A nanobody against an ATP-binding protein from Actinomycetes

The target was an ATP-binding protein from Actinomycetes, or possibly one domain of it, with this sequence: MEVKIGVQHAPREIVLESGQTAEEIERTVAEALTGKSQLLSLVDEHGRRVVVPADRLAYVDIGEPSGRKVGFGAL

The binder was a nanobody, and it started from this sequence: DVQLVESGGGLVQPGGSLRLSCAASGFTSSIRVMGWFRQAPGKEREFIGAILVLVGSTYYAISERGRFTISRDNSKNTLYLQMNSLRPEDTAVYYCAAATRLPFLLRDENAWQYWGQGTLVTVSS

A model of the two together, with the target as the first chain:
Amino acid sequence: MEVKIGVQHAPREIVLESGQTAEEIERTVAEALTGKSQLLSLVDEHGRRVVVPADRLAYVDIGEPSGRKVGFGAL
Amino acid sequence: DVQLVESGGGLVQPGGSLRLSCAASGFTSSIRVMGWFRQAPGKEREFIGAILVLVGSTYYAISERGRFTISRDNSKNTLYLQMNSLRPEDTAVYYCAAATRLPFLLRDENAWQYWGQGTLVTVSS
């Protein structure tokens, strides 16, 4: 599942491929939204951890697994 | 595209209760968050609260905590706002909003992609 993370004042989104379901990712996001966690921590398909301070987040876009196509041309 | 239609507004006495509905139609499978805003005459649009579509977690503006409840019926793609203990200052046009991504700046109108036309709630004796 492709996940895009918007960071406040950052020009680029953080993009990762997650093995989690949309519901699992949304639950993690909810913990950052409520302040139960000061960090959004997600793990990509290679086991790498992406960590963003909750107060720097702008949005999380939980997309379909369309990451099989590359680049902009995947209109 | 997504269309949002609010209903349930009207005249209610102070201390009364009212339930607003927002029916979502069109390409609704991509919606991740739905929420309510309101706009009183002469004021800016104000965030009331939101619900995350998959997990059902709700978030409320601090000023509305305890009186308003947001819920959603998945089978009908319908968002509700239950308003209790209504006061004259709750008089406003109430708007349903939705987005395909989870905004962290929930109070920012620009974070929301779809909007209804609004339903008027008047709290007066």
């Amino acid at each position: 599942m492709e996940v895009k993370i918007g960071v406040q004042h950052a020009p680029r989104e953080i993009v990762l491929e997650s093995g989690q379901t949309a519901e699992e990712i949304e639950r993690t996001v909810a913990e950052a939204l409520t302040g139960k966690s000061q960090l959004l921590s997600l793990v990509d398909e290679h086991g790498r951890r992406v960590v963003v301070p909750a107060d720097r987040l702008a949005y999380v876009d939980i997309g379909e697994p369309s990451g099989r196509k590359v680049g902009f041309g995947a209109l | 595209d997504v269309q949002l239609v609010e209903s349930g507004g009207g005249l209610v006495q102070p201390g009364g209760s009212l339930r607003l509905s927002c029916a979502a139609s069109g390409f609704t499978s991509s919606i991740r968050v739905m929420g309510w805003f309101r706009q009183a005459p002469g004021k800016e649009r104000e965030f009331i609260g939101a619900i995350l579509v998959l997990v059902g977690s709700t978030y409320y503006a601090i000023s509305e905590r305890g009186r308003f409840t947001i819920s959603r019926d998945n089978s009908k793609n319908t968002l509700y706002l239950q308003m209790n203990s209504l006061r004259p200052e709750d008089t406003a046009v109430y708007y349903c909003a939705a987005a395909t991504r989870l905004p962290f700046l929930l109070r920012d109108e620009n974070a929301w992609q779809y909007w209804g036309q609004g339903t008027l709630v008047t709290v007066s004796s």

The site combined a helical face of the target, from Ala22 to Thr34, with a strand from Ala58 to Ile62. The nanobody's CDR2 lay against the helix, CDR3 spanned helix and strand, and CDR1 reached the strand's end. Residues are numbered sequentially along each chain, not by an antibody scheme. All structures and effects on binding described here came from prediction, and none from a laboratory experiment.

The first variant, Y59E, outperformed the starting design in silico and became the running best. Binder Tyr59, in CDR2, had rested on target Leu33 and Thr34, and the glutamate kept the Leu33 contact. An aromatic ring seemed unnecessary there, although the contacts did not explain the gain.

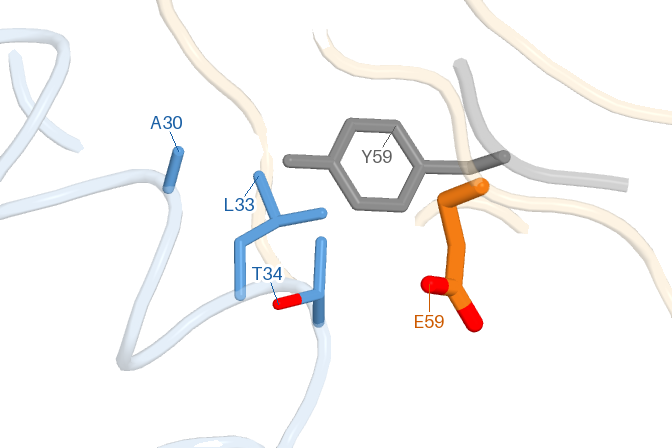
Y59E beside target Ala30, Leu33 and Thr34, with the old side chain in gray, the new one in orange and target residues in blue. The close-ups each come from a single predicted structure, whose polar contacts are dashed; the text follows the consensus of the predictions, so the two can differ.

V55H/E59V ranked worse than the running best. In CDR2, His55 kept the valine's backbone hydrogen bond to target Glu26 and added contact with Glu23, while binder Val59 still met target Leu33. Binder Leu52 gained Leu33, but binder Leu102 lost Glu26. Either replacement could have been responsible.

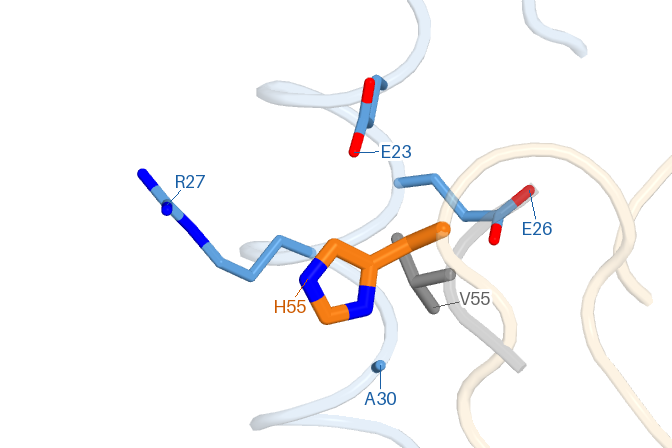
V55H with target Glu23, Glu26, Arg27 and Ala30.

L54H/F104V was strongly disfavored by the calculation, which could not place the nanobody reliably. Leu54 in CDR2 had covered target Ala22, Glu23 and Glu26. Phe104 in CDR3 had sat between helix and strand, among target Val29, Ala32, Leu33, Leu57, Ala58 and Tyr59. Valine was probably too small for that largely hydrophobic pocket, though the histidine may also have cost something.

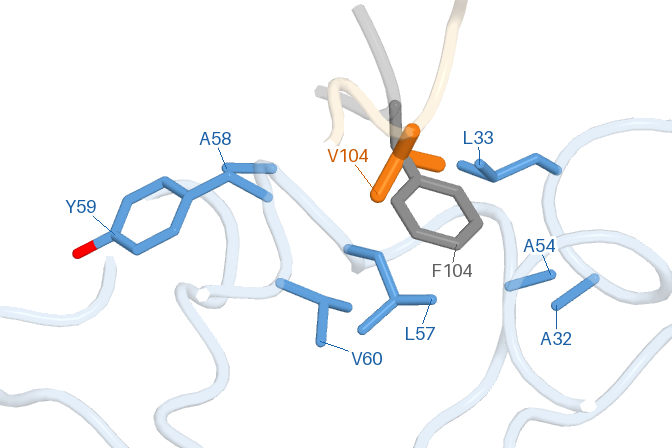
F104V among target Ala32, Leu33, Leu57, Ala58 and Tyr59.

L54N/L105G underperformed in silico. Binder Asn54 hydrogen-bonded to target Glu26 but gave up the leucine's contacts with Ala22 and Glu23, and neighboring Val55 lost its backbone bond to Glu26. In CDR3, glycine removed the side chain that had leaned on target Gln8, leaving only a faint touch on Ala58. Lost nonpolar surface at either position was a plausible cause.

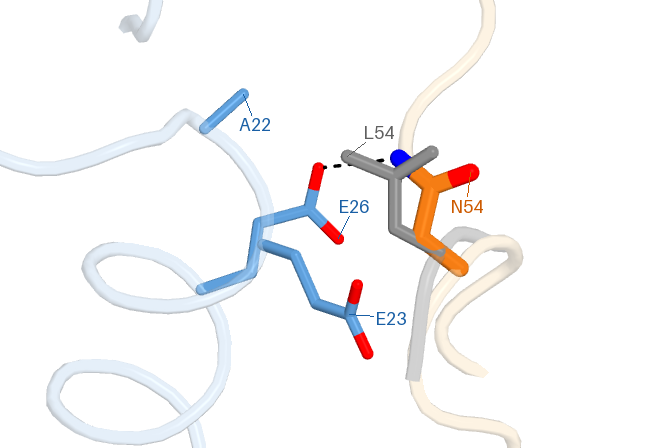
L54N beside target Ala22, Glu23 and Glu26.

R101K/L106M was predicted to be beneficial, and both CDR3 replacements were carried forward. Lys101 lay against target Tyr59 and Asp61, as the arginine had, and preserved the positive charge. Met106 settled onto target Leu33, which the leucine had only grazed in the running best. The flexible methionine may have fitted that surface better, but this variant did not separate the two effects.

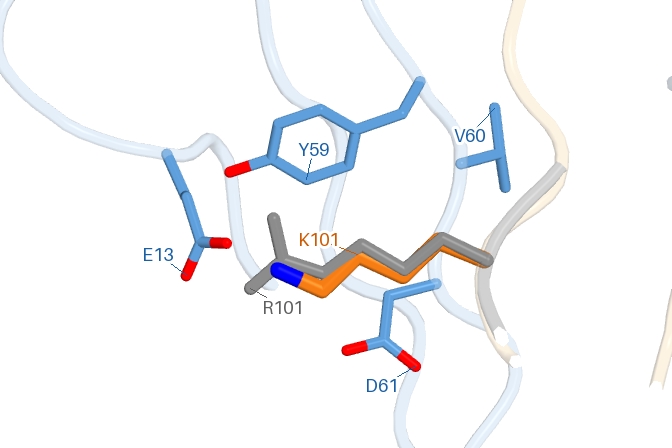
R101K with target Glu13, Tyr59, Val60 and Asp61.

The calculation disfavored R32K/M106Y. Arg32 in CDR1 had hydrogen-bonded to the backbone of target Ile62, whereas lysine merely brushed Ile62 and Glu26. Binder Tyr106 maintained the contact with target Leu33. The lost bond suggested a need for arginine's longer reach, without excluding a penalty from the tyrosine.

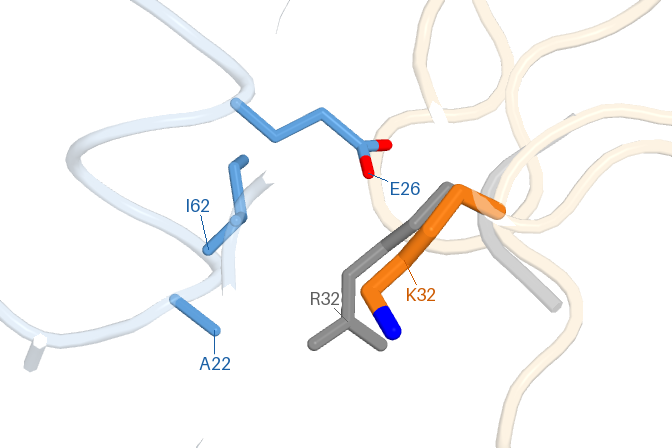
R32K near target Ala22, Glu26 and Ile62.

L52F/V55W ranked far worse, and no dependable binding geometry emerged. In the running best, binder Leu52 had contacted target Glu26 and Ala30, and binder Val55 had contacted Glu26 and Arg27. Two aromatic side chains may have been too bulky where CDR2 approached the helix so closely.

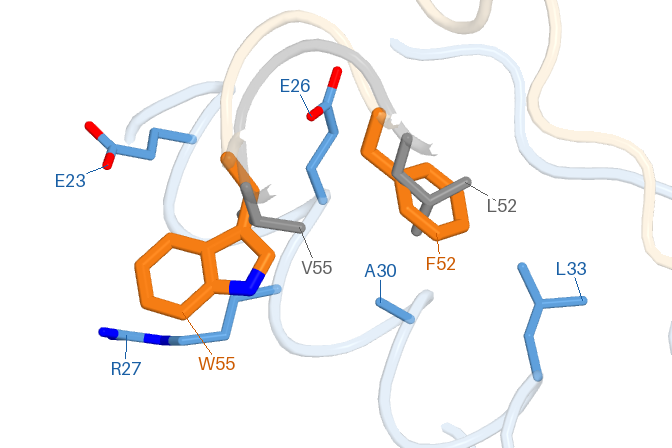
L52F/V55W with target Glu23, Glu26, Arg27, Ala30 and Leu33.

V55F, on its own, was predicted to be deleterious. The phenylalanine retained the backbone bond to target Glu26, still lay against Glu26 and Arg27, and also reached Glu23. Binder Phe104 even gained target Val60. These contacts did not account for the decline, but they showed that touching more of the target need not improve a design.

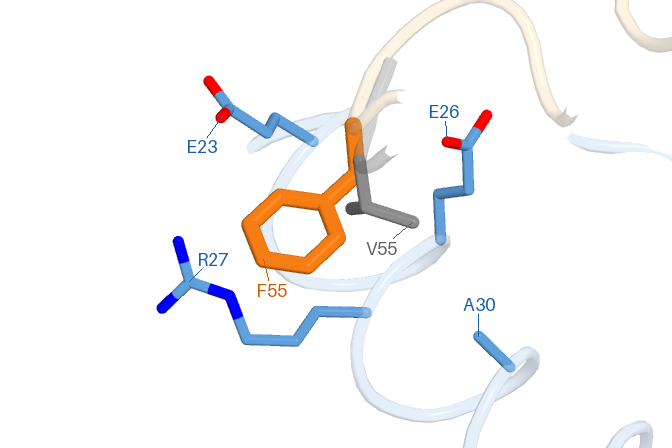
V55F beside target Glu23, Glu26, Arg27 and Ala30.

L102I/P103L ranked better, and both replacements joined the running best. In CDR3, Ile102 kept the contacts with target Glu26 and Val29 and the main-chain hydrogen bond with Val60, while letting go of Ile62. Leu103, like the proline, only skimmed target Leu33, Ala58 and Tyr59, and binder Leu105 gained Ala58. Beta-branched residues suit extended backbones, and removing proline frees the chain, so either change may have helped the loop lie along the target strand.

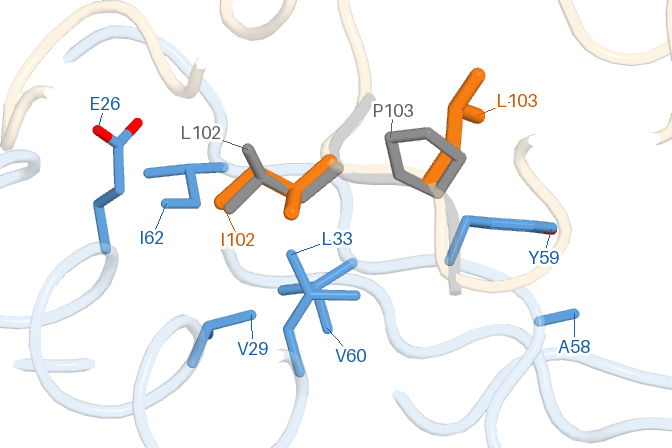
L102I/P103L with target Glu26, Val29, Leu33, Ala58, Tyr59, Val60 and Ile62.

I102Y underperformed the new running best in silico. The tyrosine held the main-chain bond with target Val60, added a hydrogen bond to Glu26 and extended to Ile62. However, binder Arg32 lost its bond to Ile62, and binder Leu54 lost target Glu23. The larger ring apparently made its contacts at its neighbors' expense.

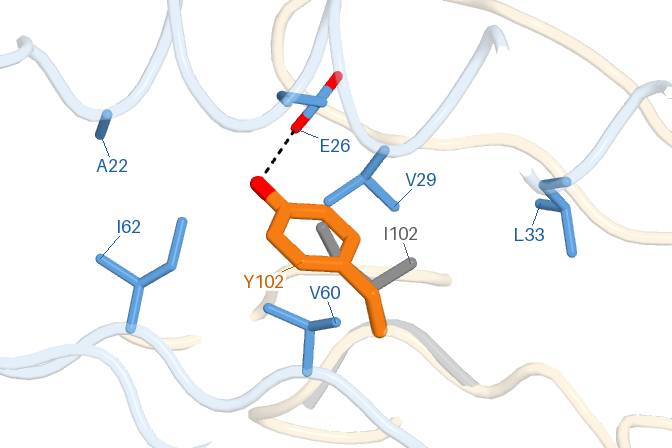
I102Y among target Glu26, Val29, Val60 and Ile62.

S57N/F104W was predicted to be strongly deleterious. Asn57 in CDR2 made fuller contact with target Ala30 than the serine had. Binder Trp104 stayed in the pocket and hydrogen-bonded to the backbone of target Ala54, but no longer met target Tyr59. Binder Glu59 lost the contact it had by then with target Thr34, and binder Met106 came off Leu33. The bigger ring may have disturbed the surrounding fit, although the asparagine was never tested separately.

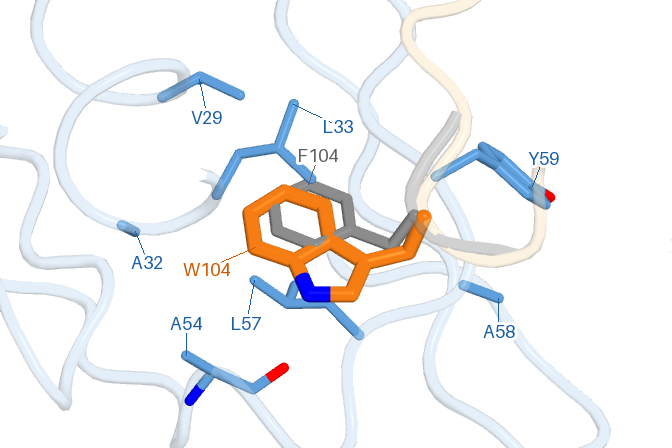
F104W among target Val29, Ala32, Leu33, Ala54, Leu57, Ala58 and Tyr59.

V55N ranked worse. The asparagine lost the valine's backbone bond to target Glu26 and its packing against Glu26 and Arg27, and only grazed Ala30. Binder Leu52 and Leu54 also lost helix contacts, and a new salt bridge from binder Arg32 to Glu26 evidently did not compensate. This suggested that the compact, nonpolar valine helped seat the whole CDR2 loop.

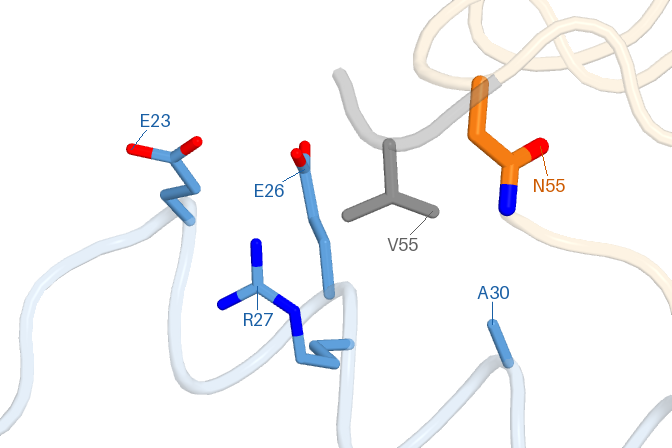
V55N with target Glu23, Glu26, Arg27 and Ala30.

V55W was likewise disfavored by the calculation. The pose shifted, with the tryptophan leaving target Glu26 and Arg27 for Met1 and Ala22. Binder Tyr60 picked up target Ala30 and Thr34, but binder Leu54 lost Ala22, Glu23 and its backbone bond to Glu26. The original arrangement seemed unable to accommodate so large a residue.

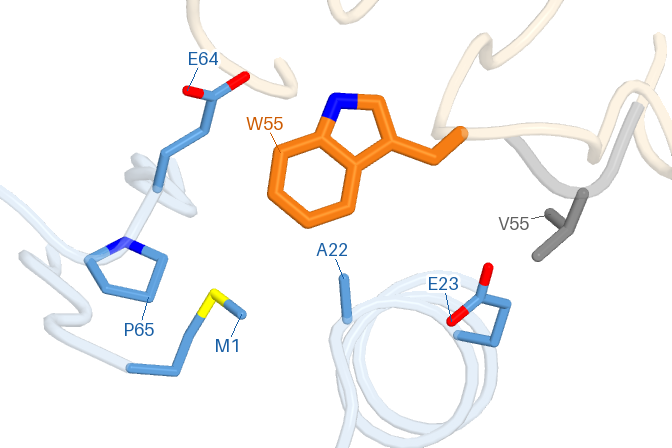
V55W, with the old binder laid onto the new pose, near target Met1, Ala22, Glu23, Glu64 and Pro65.

L52N/E59R underperformed by a wide margin in silico. Binder Leu52 had spanned target Glu26, Ala30 and Leu33, and asparagine retained only Leu33. Binder Arg59 found no stable partner where glutamate had met target Leu33 and Thr34, and binder Leu54 again lost much of its hold on the helix. A polar residue on a nonpolar patch, the charge reversal, or both could have dislodged CDR2.

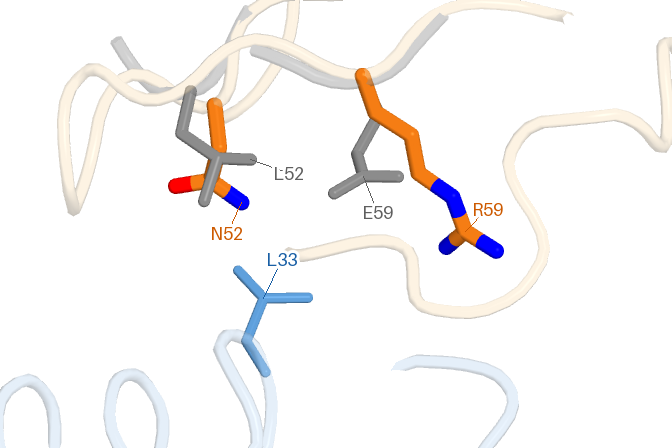
L52N/E59R, with the old binder laid onto the new pose, beside target Leu33.

S30D/L52I was predicted to be deleterious. Ser30 in CDR1 had lightly touched target Glu64, and the aspartate made no lasting contact. Binder Ile52 met the same target residues as the leucine. The contacts offered little explanation, though repulsion between the acidic side chains and the altered branching at position 52 were both possible.

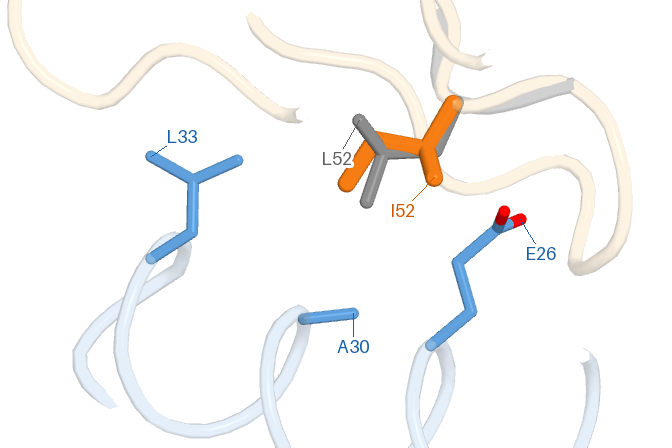
L52I with target Glu26, Ala30 and Leu33.

The calculation disfavored V55N/M106F. Binder Phe106 rested on target Leu33 as the methionine had. Binder Asn55 behaved much as it had alone: CDR2 lost contacts with target Ala22 and Glu26, while binder Arg32 formed a salt bridge with Glu26. Because V55N had already ranked worse by itself, this said little about the phenylalanine.

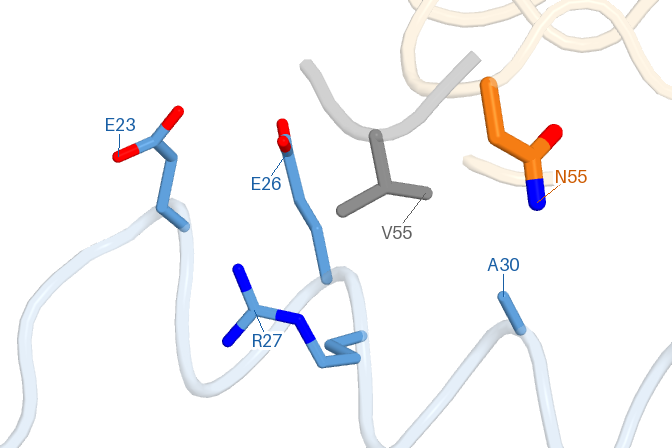
V55N beside target Glu23, Glu26, Arg27 and Ala30.

K101R/L103F ranked worse than the running best. Binder Arg101 added a salt bridge with target Asp61, and binder Phe103 pressed on target Tyr59, which the leucine had only skimmed. Elsewhere in CDR3, Ile102 lost target Glu26, Phe104 lost target Tyr59 and Leu105 lost target Gln8. The local gains may have come with a poorer fit for the rest of the loop.

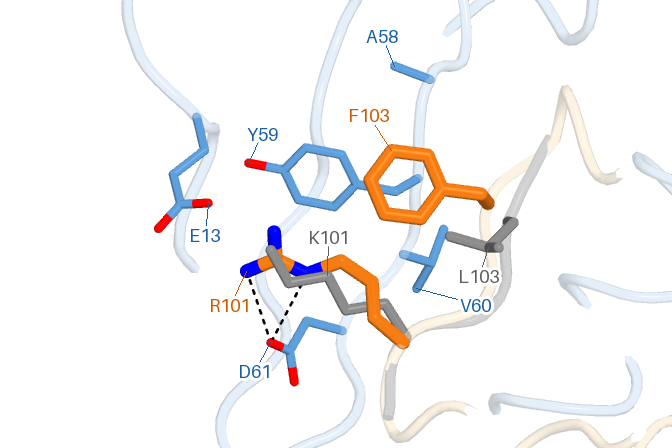
K101R/L103F with target Glu13, Ala58, Tyr59, Val60 and Asp61.

The best design overall carried Y59E/R101K/L102I/P103L/L106M. It ranked far better than the start, its interface was predicted with confidence, and its sequence was: DVQLVESGGGLVQPGGSLRLSCAASGFTSSIRVMGWFRQAPGKEREFIGAILVLVGSTEYAISERGRFTISRDNSKNTLYLQMNSLRPEDTAVYYCAAATKILFLMRDENAWQYWGQGTLVTVSS

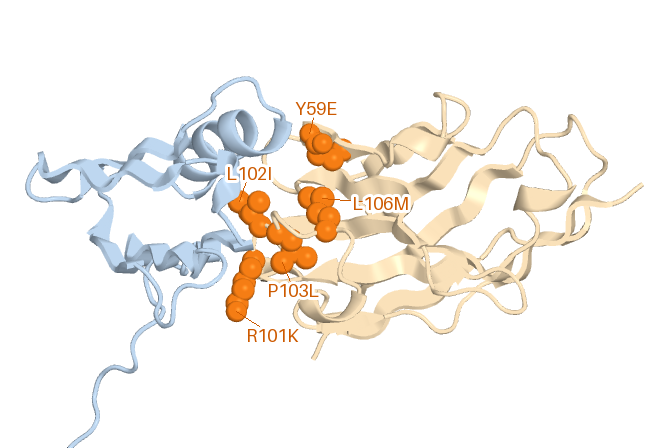
The whole final complex, with the target in pale blue, the binder in pale orange and the side chains that differ from the start as orange spheres.

So what did this target want from a binder? Along the strand, the predictions favored a CDR3 whose Ile102 and Phe104 made main-chain hydrogen bonds with target Val60 and Ala58. Position 102 did better with an aliphatic side chain than with tyrosine. Phenylalanine filled the pocket between helix and strand, and variants with a smaller or larger residue there fared far worse, though each carried a second replacement. The favored binder also had Lys101 beside target Asp61, leucines at 103 and 105, Met106 on target Leu33, and Arg32 reaching the backbone of target Ile62.

Along the helix, the predictions favored modest nonpolar side chains at binder Leu52, Leu54 and Val55, with the backbone of the latter two bonded to target Glu26, and glutamate over tyrosine at binder position 59. They argued against aromatic residues or asparagine at position 55 and, less directly, against polar replacements for the two leucines. They also disfavored variants that gained a hydrogen bond or salt bridge while loosening the contacts around it.